Researcher: The target is an AMP-activated protein kinase glycogen-binding domain-containing protein from Chloroflexota.

Target sequence: MISGTITESDETDEDWKSQTYVVEVREGFQYFFDLTALDGDVVGVWSPDLGDYIIEVSPSVTTRSVPYVFSEGGKQELFIQSPAPHVPSPFTFKIWSPR

Starting binder: MSEAERVLDRLQALVEEFADLVDRRAPAEEIAEIREKIHATHREFKEAAEGGVSPSVEKRLKETLRMVRRTRFKLMMQ

Backbone model:
């Protein structure tokens, strides 16, 4: 589990602030992505593998858990992001697999 | 025109349709369908682009995916 905060000092991608995480995954294996916005901000996890957000949370749904299967194994970059006007955006993030 | 460029043309059209559907507050079922088509077409692009693509094609892909991100943000705020 990672606890962090997306801030004004993080990398800017257009109007969004972003932190990059690298995880080692197995192709075809089901993972769960748990994401919580501690202050109820918009926070999302973008995956280049999907070309989209795997999971996002917002003021109306501040914590979620979603299943995901990667199409390719190995090291995957994940970008945890929040819109710049909304930072600082504290969050918790966990990727895990059931046995 | 390369296969990757043809797939990218289709991807761009789908992403533009996604943006239009979100702007018009289309039913969730239509939003889910276009998102699935986008994901599938993105996979096709990655397969077609295994040998590499020109910098201009790479730029077009990045711009297309940024539109997905902006559209998703718009959807979340509705």

Modeller: The structures and binding effects here may be plausible, but they are computed, not measured.

Researcher: What does F73Y do in the binder's third helix?

Modeller: Predicted affinity rises sharply, and this mutant becomes the template for further mutations. Tyrosine keeps phenylalanine's packing against target W16 and P83, and its hydroxyl adds a hydrogen bond to target H86, which probably contributes.

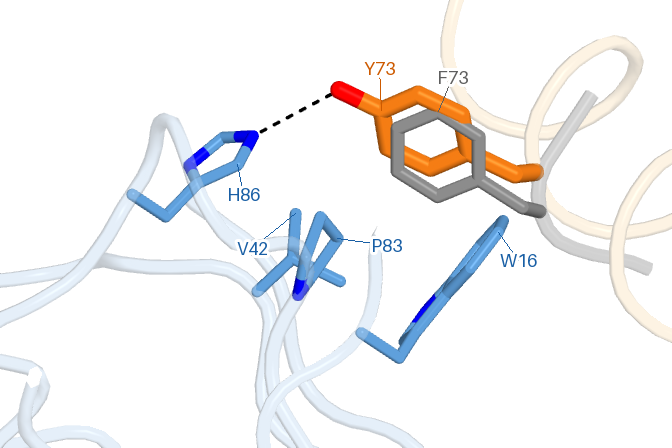
F73Y with target W16, P83 and H86, showing the old side chain in gray, the new in orange and target residues in blue. In every panel, a dashed line is a polar contact in that particular model; some don't hold up in repeat predictions, and the text doesn't count them.

Researcher: And Y73S at the same position?

Modeller: Predicted affinity falls steeply, so tyrosine stays. Serine still touches target W16 but loses P83 and H86, apparently being too short to span them.

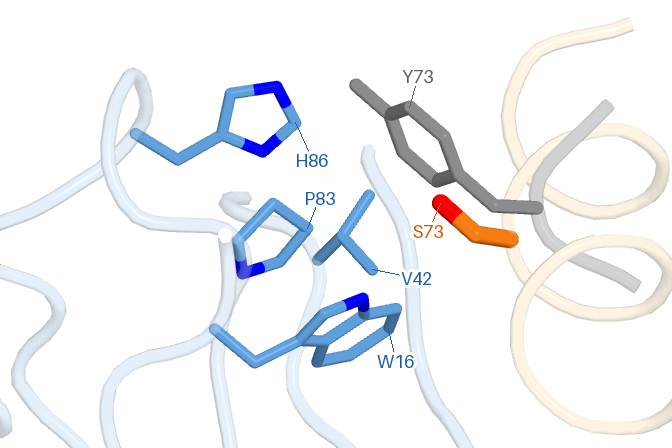
Y73S with target W16, P83 and H86.

Researcher: What about L65I+R66T, earlier in that helix?

Modeller: The pair is expected to hurt badly. In the template, binder L65 rests against target W46 and G51, and binder R66 pairs with target D13. The mutant cannot be placed reliably. Lost charge or two β-branched residues straining the helix could be responsible.

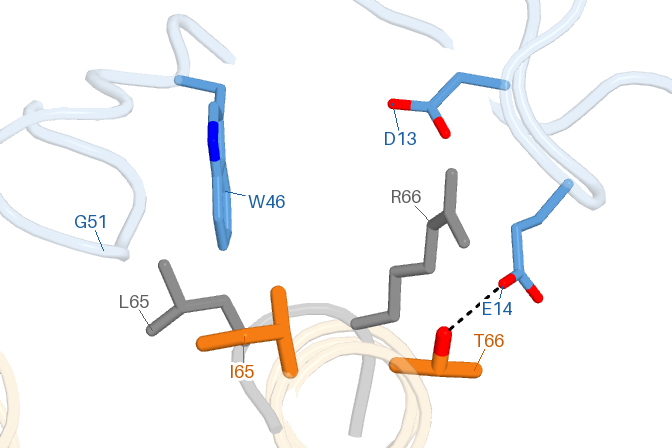
L65I+R66T with target D13, E14, W46 and G51.

Researcher: How does H42Y+K46R fare in the second helix?

Modeller: Predicted affinity hardly moves, and neither mutation is kept. Tyrosine shifts histidine's backbone hydrogen bond from target L50 to P48, and arginine adds a salt bridge to target E72. Contacts lost along the binder's third helix may offset these gains.

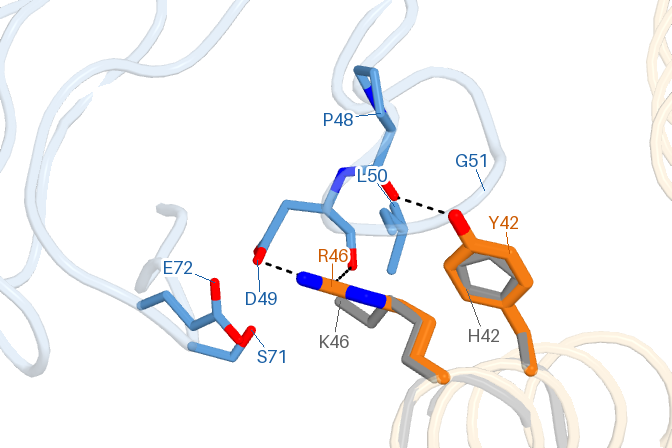
H42Y+K46R with target P48, D49, L50 and E72.

Researcher: And K46R alone?

Modeller: It is predicted to be harmless but no improvement, so lysine stays. The salt bridge moves from target D49 to E72, and the backbone hydrogen bond from target D49 to P48, seemingly an even trade.

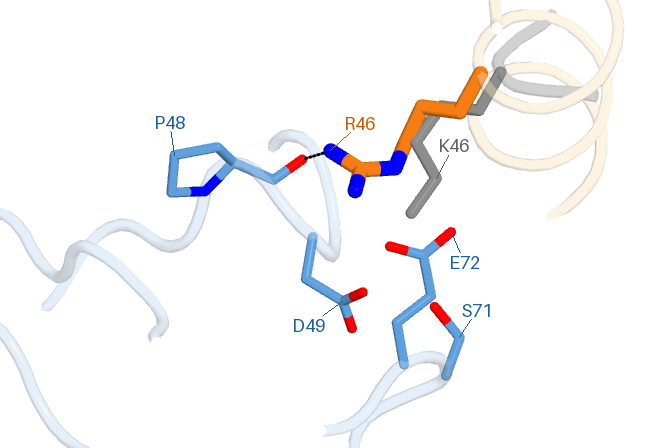
K46R with target P48, D49 and E72.

Researcher: What happens with H39N, also in the second helix?

Modeller: It is predicted to destabilize the complex greatly. Histidine lies against target L50 and D52 and hydrogen-bonds to the latter, whereas asparagine only grazes that aspartate. The ring's reach and bulk both seem useful.

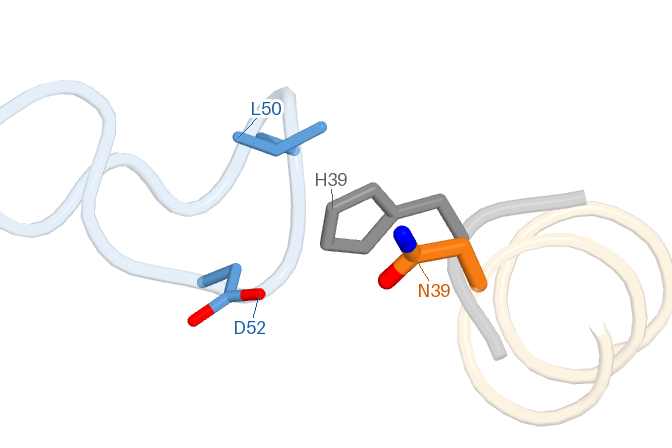
H39N with target L50 and D52.

Researcher: What about H42Y+E50K+L65N?

Modeller: Predicted affinity increases, making this the template. Tyrosine spreads over target P48, L50 and G51. Lysine, in a binder loop, brings a complementary charge near target E72, though with little contact. Asparagine keeps leucine's contact with target W46 but leaves G51. This comparison cannot apportion the credit.

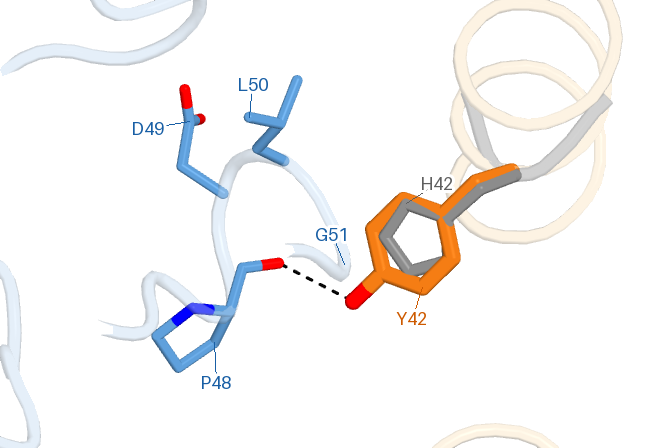
H42Y with target P48, D49, L50 and G51.

Researcher: And Y42I+R72N, across both helices?

Modeller: Predicted affinity decreases sharply. Isoleucine has no hydroxyl to bond with the backbone of target P48. Asparagine hydrogen-bonds to target E56 but gives up arginine's salt bridges to target D52 and E56. Either loss may matter.

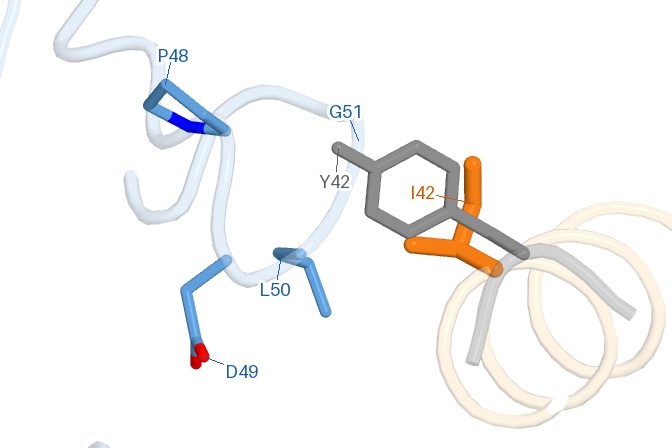
Y42I with target P48, D49, L50 and G51.

Researcher: What does Y73W+M76N do near the binder's end?

Modeller: It is predicted to be very harmful. Tryptophan preserves the packing against target W16, V42 and P83 but lacks the bond to H86. Asparagine replaces methionine's packing against target V42, E56 and S58 with a hydrogen bond to E56, perhaps poor compensation for lost nonpolar contact.

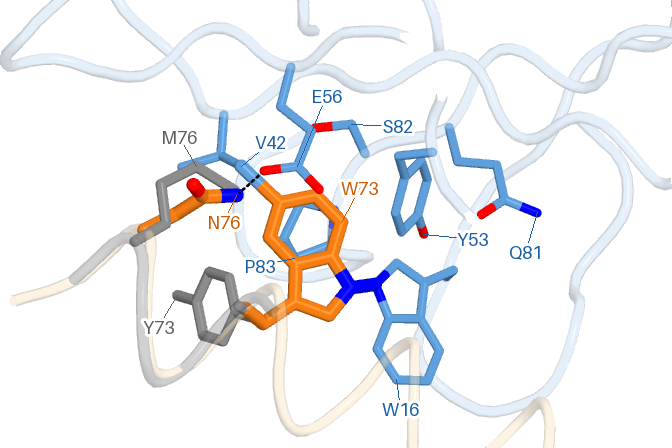
Y73W+M76N with target W16, V42, E56 and P83.

Researcher: How about R69N, midway along the third helix?

Modeller: Predicted affinity falls a long way, and no dependable binding geometry emerges. Arginine pairs with target D13 and E14 while lying against target W16 and Y53. Short, neutral asparagine presumably cannot serve both the acids and the rings.

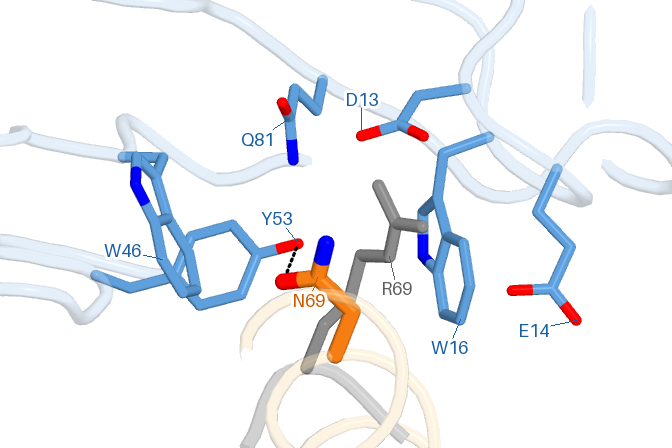
R69N with target D13, E14, W16 and Y53.

Researcher: And R35D+R69M+R72N?

Modeller: Together they are expected to hurt severely, and the binder's placement becomes uncertain. The arginines formed salt bridges with target D13, E14, D52 and E56. Removing them and adding an acid probably suits this negative surface poorly.

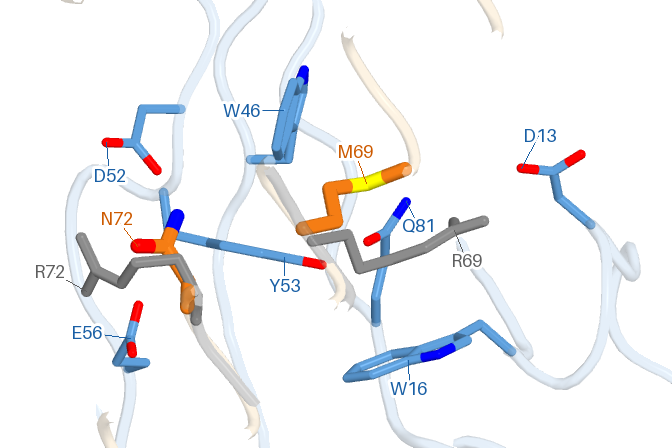
R69M+R72N, laid onto the template's pose, with target D13, W16, D52, Y53 and E56.

Researcher: What comes of K46F+R72A?

Modeller: Predicted affinity decreases. Phenylalanine touches target D49 but cannot reproduce lysine's salt bridge or hydrogen bonds. Alanine still meets target Y53 but drops the bridges to target D52 and E56, although binder R35 picks up the latter. Binder Y42 also loses target P48.

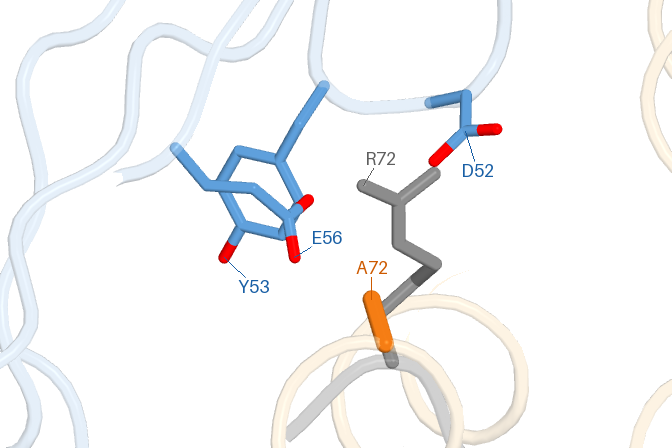
R72A with target D52, Y53 and E56.

Researcher: And K46F+R69K+M76N?

Modeller: This mutant is predicted to destabilize the complex markedly. The old side chains engaged target D49, D13 and V42, respectively, among others. With no trustworthy model of the new interface, contacts cannot show which change is responsible.

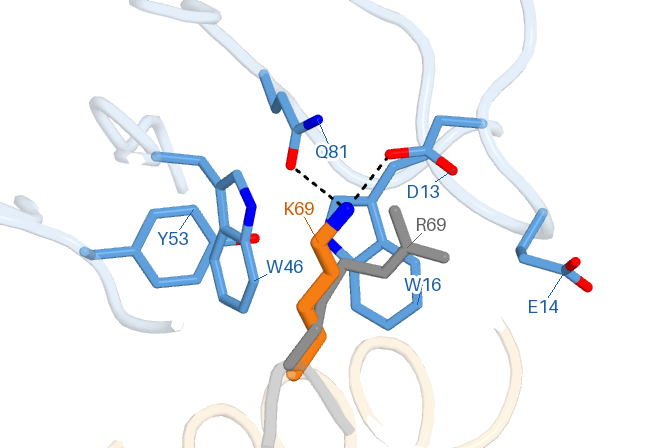
R69K with target D13, E14, W16 and Y53.

Researcher: What about Y42S+R72A?

Modeller: Predicted affinity rises greatly, and this becomes the template. Where tyrosine reached target P48, serine hydrogen-bonds to the backbone of target D49, L50 and G51. Alanine again sheds arginine's salt bridges while binder R35 gains target E56, and binder R43 now meets target D49 and S71. Smaller side chains may let the helices settle closer, though neither mutation is isolated.

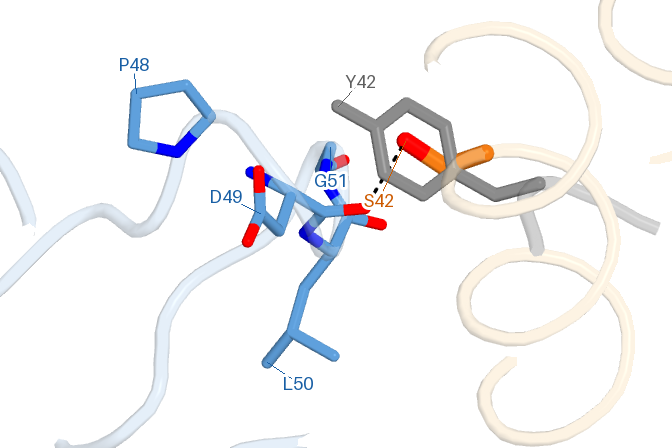
Y42S with target P48, D49, L50 and G51.

Researcher: How does K46R behave on this template?

Modeller: Predicted affinity is essentially unchanged, and lysine is retained. Arginine keeps the salt bridge to target D49 and adds contact with target P48, suggesting that either positive side chain serves.

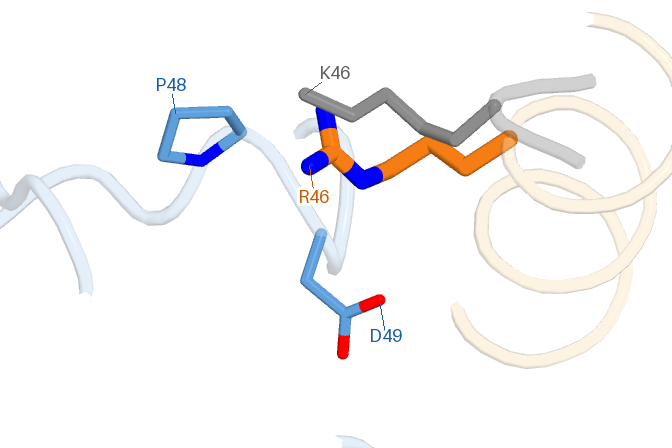
K46R with target P48 and D49.

Researcher: And N65L, restoring the starting residue?

Modeller: It is predicted to be harmful, so asparagine stays. Both touch target W46, but leucine also reaches target G51, and binder S42 loses its bonds to the backbone of target L50 and G51. Leucine may crowd the loop that serine grips.

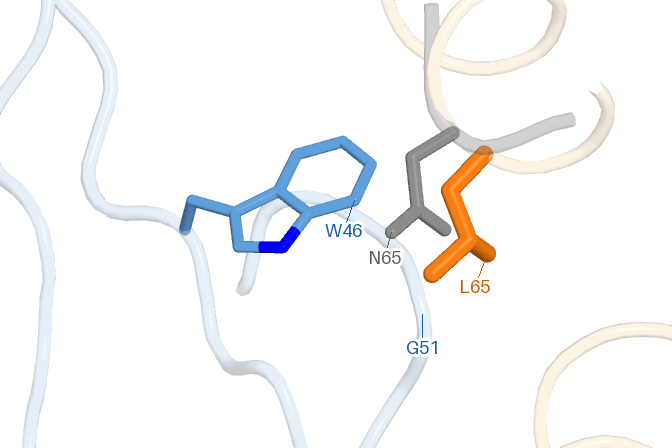
N65L with target W46 and G51.

Researcher: What does R66K+V68N+R70H do in the third helix?

Modeller: It is expected to hurt greatly. Lysine pairs with target E14 instead of D13, and asparagine keeps valine's contact with target W46 while bonding to the backbone of target G51. Histidine loses arginine's hold on target E14 and W16, and binder R69 also loses its bridge to that glutamate. A disrupted charge network is a plausible cause.

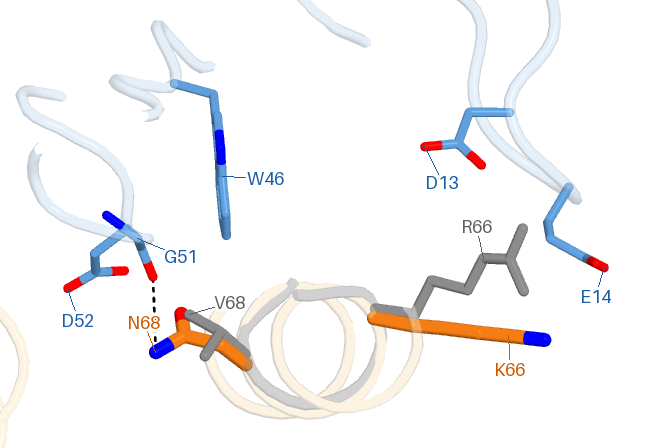
R66K+V68N with target D13, E14, W46, G51 and D52.

Researcher: Which design is best overall?

Modeller: The one carrying H42S+E50K+L65N+R72A+F73Y relative to the start, with far higher predicted affinity and a confidently modelled interface.

Final binder: MSEAERVLDRLQALVEEFADLVDRRAPAEEIAEIREKIHATSREFKEAAKGGVSPSVEKRLKETNRMVRRTAYKLMMQ

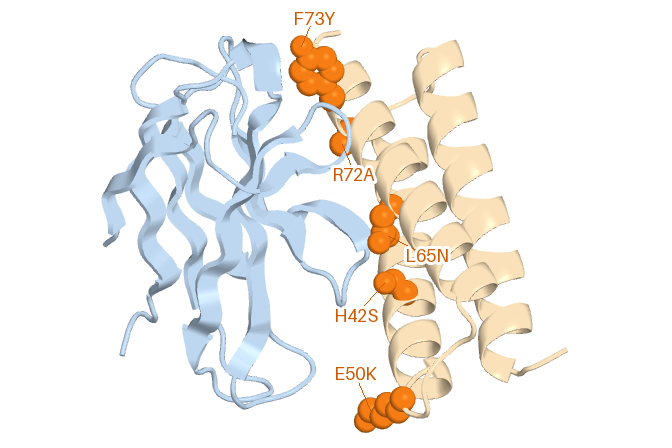
The final complex, with the target pale blue, the binder pale orange and side chains that differ from the start as orange spheres.

Researcher: So what does this target want from a binder?

Modeller: The predictions favor positive charge facing its acids, and packing against its aromatic rings. On the binder's third helix, that means arginine at 69, flanked by R66 and R70, to engage target D13, E14 and W16. Binder position 73 favors tyrosine against target W16 and P83, though its bond to target H86 is absent from the final model. Binder M76 covers target V42, but like the flanking arginines it changes only in combinations.

On the binder's second helix, they favor R35 and H39 facing target D52, and lysine or arginine at 46 near target D49. The backbone of the target's D49 to G51 loop is best matched by a small hydrogen-bonding serine at binder 42, accompanied by binder N65 and A72. Not every salt bridge is needed, as that alanine shows.

The predictions argue against shortening binder H39, R69 or Y73, pairing binder S42 with leucine at 65, or stripping several arginines at once.